# A nanobody against a Nocardioides cupin protein

The target is an (S)-ureidoglycine aminohydrolase cupin domain-containing protein from Nocardioides, possibly just one domain of it. The site spans strands and loops, mixing aromatic and aliphatic side chains with charged ones.

Target sequence: MYVCTNHSRDPEVVPMTDPDTSVPRFNVHTADFDELPDGSGWMKLLFESPDGARKAGSFKEPGVFHEVMPYDEVLFAIAGSTTLTVDDAPPFELSAGDVCYLRKGQRVTFDNAEDFHDLSIFMRYDEQE

Starting nanobody: QVQLVESGGGLVQAGGSLRLSCAASGRTFFLYSVGWFRQAQGKEREFVATILDSGDDTYYTNSVKGRFTISRDDATNTVYLQMNSLKPEDTAIYYCAATSEIDEDLLDLPDFYAYWGQGTQVTVSS

Predicted structure:
Amino acid sequence: MYVCTNHSRDPEVVPMTDPDTSVPRFNVHTADFDELPDGSGWMKLLFESPDGARKAGSFKEPGVFHEVMPYDEVLFAIAGSTTLTVDDAPPFELSAGDVCYLRKGQRVTFDNAEDFHDLSIFMRYDEQE
Amino acid sequence: QVQLVESGGGLVQAGGSLRLSCAASGRTFFLYSVGWFRQAQGKEREFVATILDSGDDTYYTNSVKGRFTISRDDATNTVYLQMNSLKPEDTAIYYCAATSEIDEDLLDLPDFYAYWGQGTQVTVSS
């Protein structure tokens, strides 16, 4: 068994994945978030598959961000709100409890409130021909 | 969208060491593979090393193997290049670059990378 840090809120108890915790679990309200180096916000990486194809994280990043989606993303708003503009479509708002699915290649503007907090799952996959 | 900022460059004597950092903005940095490239005066930009988005796979150009080590810390959106046993021919501007595409055969090509930092100068004196 490989011992791997998954950024749990109690690193001395579960600093890495181990066989006794084969179902990793987290509380995004009590987890220790890591400050991003540019001061733009905070993140908590929850897990990452060995090949990197599936990843989950929780984020607290207020402000405006622009992204061409590098993976598909399920985005769940835990608290606060964000206004999303996807490609050339009219903007829409997500608030606590809302979920959306963003696809690789979409051009997205996130306009996140100061208290915006989300959970996101990122997936890359091969499309059928 | 992903903004990359290199730091840690400077002047060092041959045989010395430097550690470069590539700090990234944005919540999706951990989705990207990150490479280091360098450009000596009058030369084309050349591949140095890449670490994949999983963090377990690393690739190096032959001239730096055994001397340079790439690593990443996704909790702080940072990739490092530890450069030991530096030689005058390592003198260059070092750039970090990021890609979300996966193709091991293309990792040494600058065009494979979508986002680039502004570079940090490394000068190794004899």

Numbering is sequential along each chain and follows no antibody scheme. All structures and effects on binding described here are computed, not measured.

At the start, the binder's CDR1 lies against target F59, P70, Y71 and F122, CDR2 meets target K55 and R124, and CDR3 reaches target P70, K104 and R124. Each candidate is built from and compared with the reference, the best design so far.

## CDR3 and CDR1 side chains

The first candidate, I102→K in CDR3, leaves predicted affinity about the same. Lysine rests against target R124 as isoleucine does, perhaps using its hydrocarbon stem, and binder R27 gains a salt bridge to target E67. The starting design remains the reference.

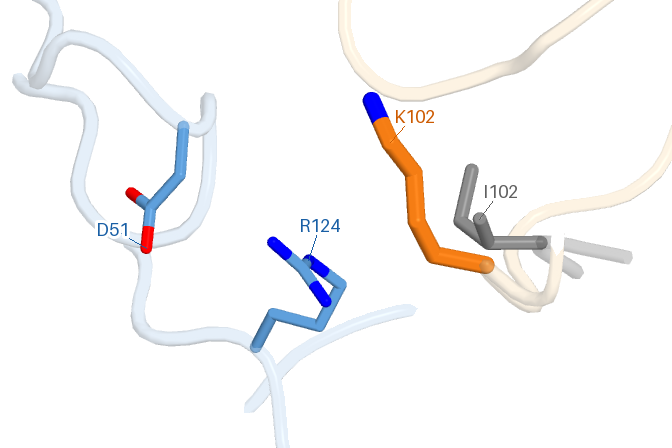
I102→K near target D51 and R124, with the old side chain in gray, the new in orange and target residues in blue. Throughout, dashed lines are the polar contacts of just the one model drawn; a bond that most other predictions lack is treated as absent in the text.

In CDR1, L31→R is predicted to be damaging. Leucine sits among target K55, P70, Y71 and F122, whereas the arginine candidate cannot be placed reliably. A long, positive side chain plausibly suits neither the nonpolar rings nor the neighboring lysine.

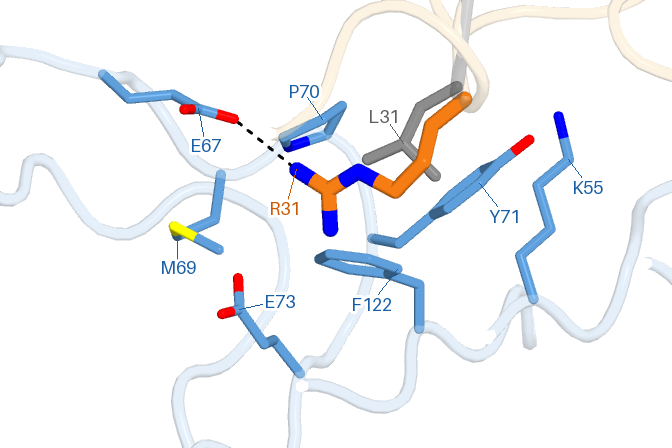
L31→R, with target K55, P70, Y71 and F122.

With R27→F and L31→I together, predicted affinity is much lower. In the reference, binder R27 touches target F59 and E61 and forms a salt bridge with target E73. Phenylalanine cannot supply that charge, and isoleucine branches closer to the backbone than leucine. No dependable pose emerges, and neither change can be blamed alone.

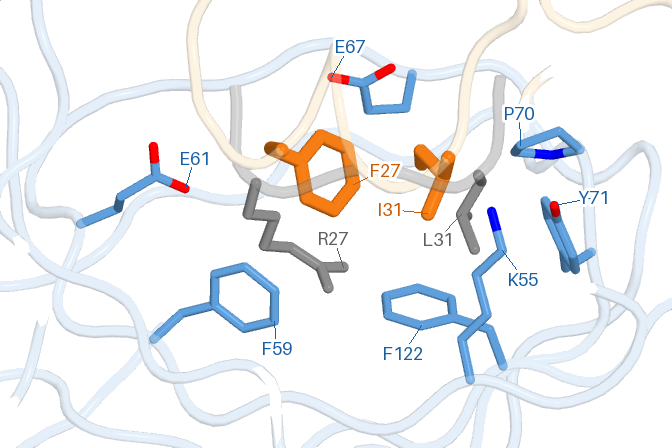
R27→F and L31→I, with target F59, E61, Y71 and F122.

## CDR2 beside target K55

D53→N is predicted to be advantageous and gives the new reference. Aspartate forms salt bridges with target K55 and R124. Asparagine gives these up, keeps the hydrogen bonds to target K55 and Y71, and adds one to the backbone of target G52. An amide can donate a hydrogen bond where a carboxylate cannot, which may explain the gain. Elsewhere, binder R27 and D74 gain salt bridges to target E67 and K55 respectively, while binder F30 loses contact with target M43.

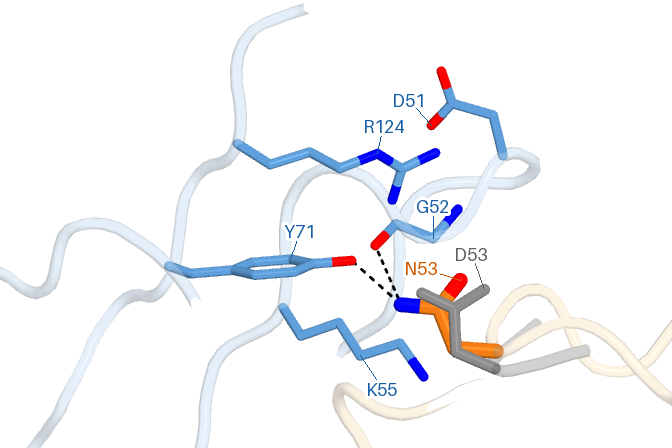
D53→N, with target G52, K55, Y71 and R124.

## CDR1 across the strands

Predicted affinity is lower with R27→L. In this reference, the arginine pairs with target E67 and E73 and lies against target F59, F110 and F122. Leucine, shorter and uncharged, makes no lasting contact, and the hydrogen bond from binder N53 to target G52 also disappears. Hydrophobicity alone seems insufficient here.

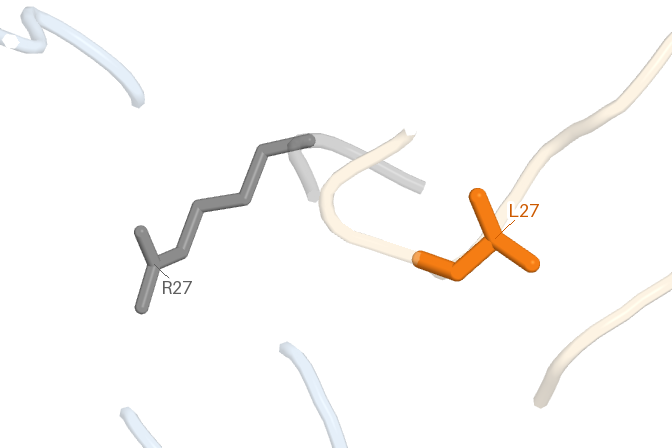
R27→L, with the old binder laid onto the new pose and no target residue near enough to draw.

The next candidate combines T28→W with T58→I in CDR2, and its predicted affinity is higher. Binder T28 touches target E67 and F122; tryptophan keeps both and extends to target F59, M69, P70 and F110. The pose shifts, and binder R27 trades its salt bridge with target E67 for one with target E61.

Binder position 58 has no stable target contact before or after. The broad indole ring covering nonpolar surface is therefore the likelier cause, although the changes are not tested separately. Both enter the reference.

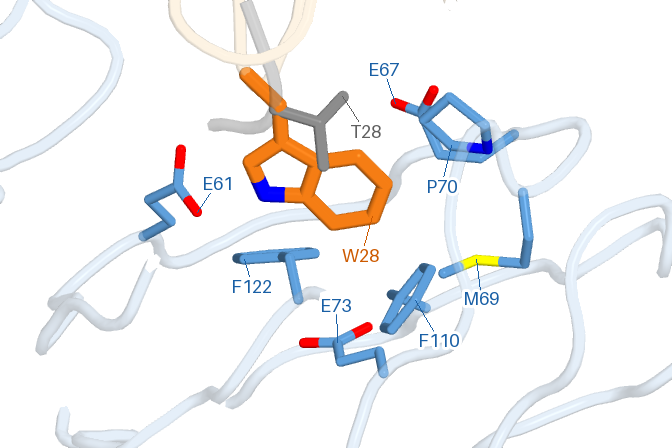
T28→W, with target E67, M69, P70, F110 and F122.

Pairing R27→I with L31→F is predicted to be severely damaging. Isoleucine loses the arginine's salt bridge to target E61 and its packing against target F65 and E67. Phenylalanine reaches target K55 and F59, but the backbone hydrogen bond from binder position 31 to target Y71 is gone. In the shifted pose, binder W28 leaves target E67 and M69. Lost charge, added bulk or both could be responsible.

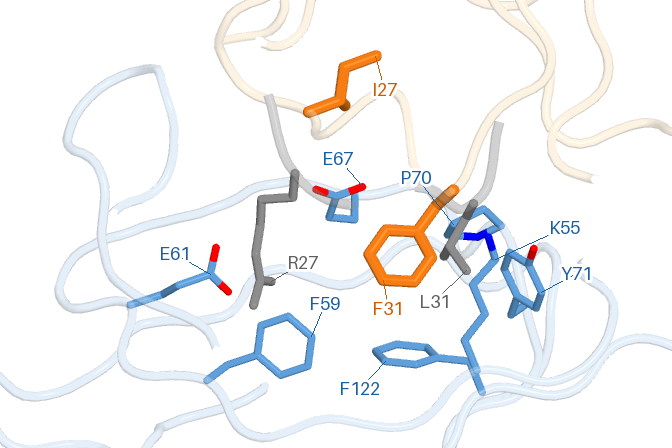
R27→I and L31→F, with target K55, F59, E61 and Y71.

R27→K gives lower predicted affinity. Lysine keeps the salt bridge with target E61 and still lies against target F65 and E67, so the contacts do not explain the loss. Arginine's flat guanidinium group may offer something beyond charge.

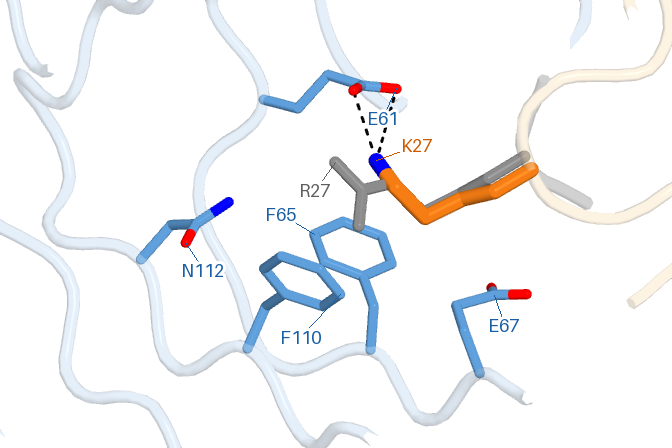
R27→K, with target E61, F65 and E67.

For L31→V, predicted affinity is much lower. Valine retains leucine's contacts with target Y71 and F122 and adds target P70, but the binder shifts, and its R27 leaves target F65 and E67. The shorter side chain may keep its partners only by displacing the rest of the loop.

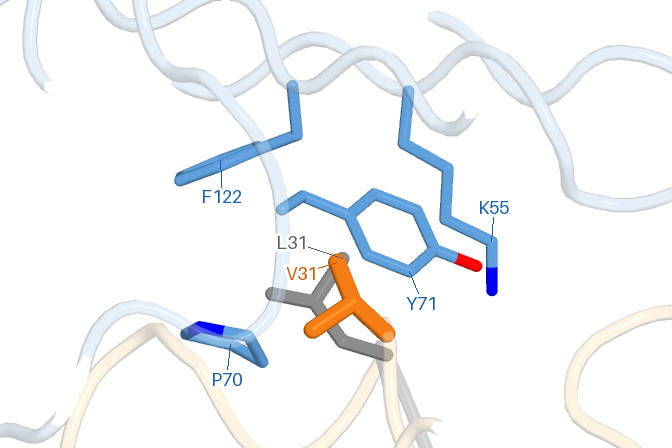
L31→V, with target K55, P70, Y71 and F122.

## CDR3 beside target R124

I102→V is predicted to be advantageous and is carried into the reference. Valine is one carbon smaller than isoleucine, and both rest against target R124. The contacts offer no clear reason for the improvement.

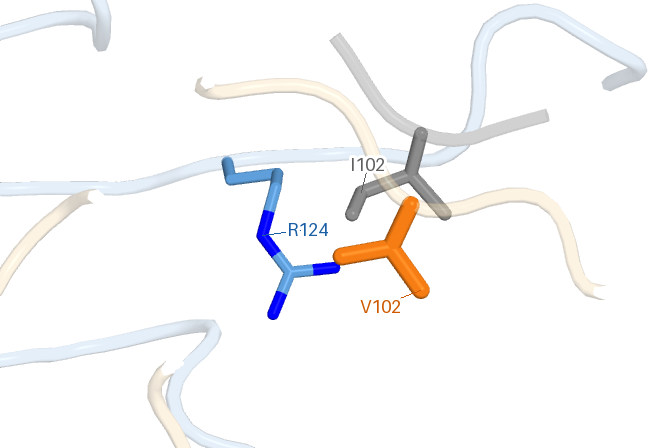
I102→V beside target R124.

## CDR1 around target F122

Making the reversions W28→T and I58→T together leaves predicted affinity far lower. Threonine at binder position 28 hydrogen-bonds to target E67, but the packing against target M69, P70 and F110 is lost and the pose moves. Position 58 again makes no stable contact, suggesting that the new hydrogen bond is a poor exchange for the indole's coverage.

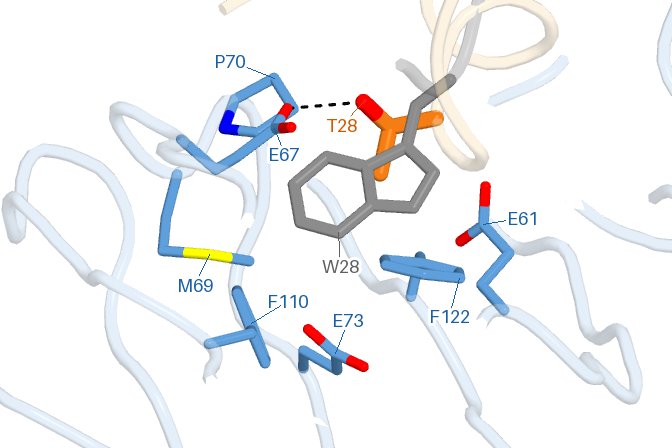
W28→T, with target E67, M69, P70 and F110.

L31→V, now made in the reference carrying V102, is predicted to be strongly damaging. As before, valine keeps target Y71 and F122 and adds target P70 while the pose shifts. The repeat supports the inference that leucine's shape matters more than the number of neighbors touched.

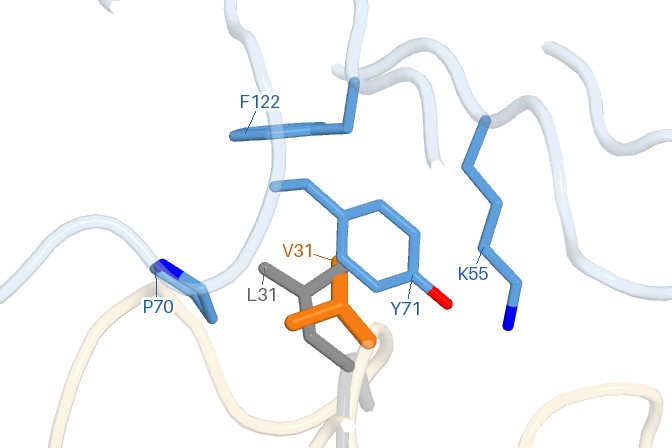
L31→V, with target K55, P70, Y71 and F122 nearby.

A candidate with F30→Y and the CDR2 change D56→Q has lower predicted affinity. Phenylalanine nestles among target M43, L45, K55, F59 and F122, and of these tyrosine keeps only K55 and F59. Its hydroxyl may fit poorly in such nonpolar surroundings. However, glutamine also loses the aspartate's faint contact with target T5 and N6, so the cause is not isolated.

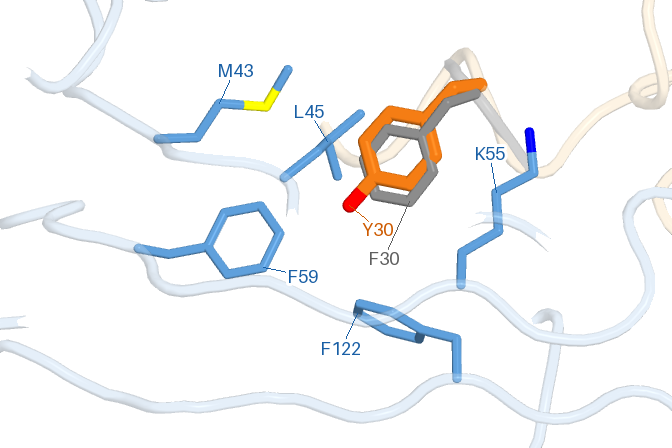
F30→Y, with target M43, L45, K55, F59 and F122.

F30→P is predicted to be highly damaging. Proline keeps the backbone hydrogen bond to target K55 but packs against target L45 alone. The pose shifts, and binder L31 loses its hydrogen bond to target Y71. Removing the aromatic ring probably leaves the patch underfilled, and proline may also constrain the loop.

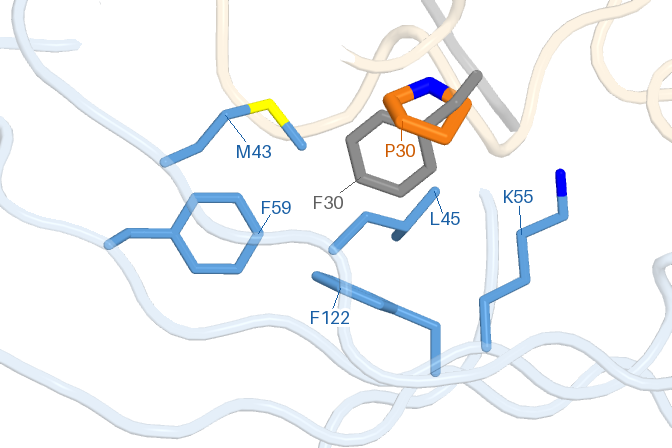
F30→P, with target M43, L45, K55, F59 and F122.

With L31→G and the CDR3 change D108→E, predicted affinity is far lower. This candidate has no trustworthy pose. In the reference, binder L31 lies against target Y71 and F122, while binder D108 makes no lasting target contact. Glycine's flexibility and missing side chain are thus the likelier cause, though the pair cannot establish that.

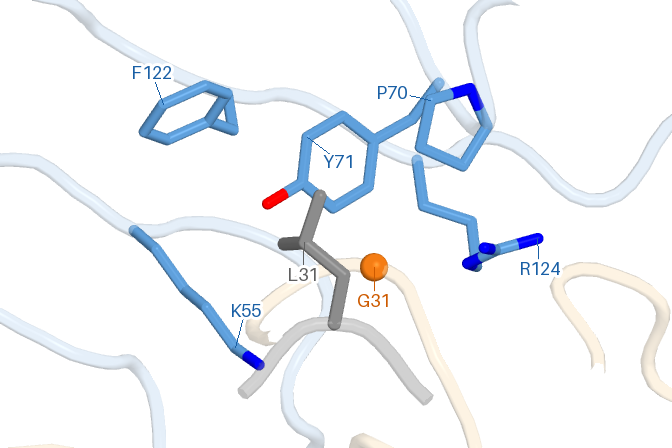
L31→G, with target K55, P70, Y71 and F122.

## The whole interface

The best design overall is the I102→V candidate, which also carries T28→W, D53→N and T58→I. Its predicted affinity is much higher than that of the start, and its interface is modelled with confidence.

Final nanobody: QVQLVESGGGLVQAGGSLRLSCAASGRWFFLYSVGWFRQAQGKEREFVATILNSGDDIYYTNSVKGRFTISRDDATNTVYLQMNSLKPEDTAIYYCAATSEVDEDLLDLPDFYAYWGQGTQVTVSS

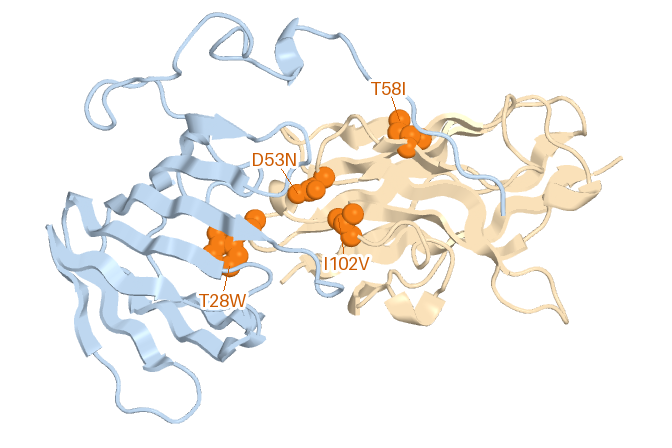
The final complex, with the target in pale blue, the binder in pale orange and side chains that differ from the start as orange spheres.

The predictions favor a binder whose CDR1 carries the interface. They point to arginine at position 27, pairing with target E61; tryptophan at 28, covering target M69, P70, F110 and F122; phenylalanine at 30, against target M43, L45 and F59; and leucine at 31, beside target Y71 and F122. Beyond that loop, they favor asparagine at 53, bonding to the backbone of target G52, and valine at 102, against target R124. Binder I58 accompanies W28 with no demonstrated role of its own.

The predictions disfavor replacing binder R27 with a hydrophobic residue or even lysine, shortening or charging L31, and putting proline at 30. Paired changes also argue, less directly, against threonine at 28, tyrosine at 30, and isoleucine or phenylalanine at 31.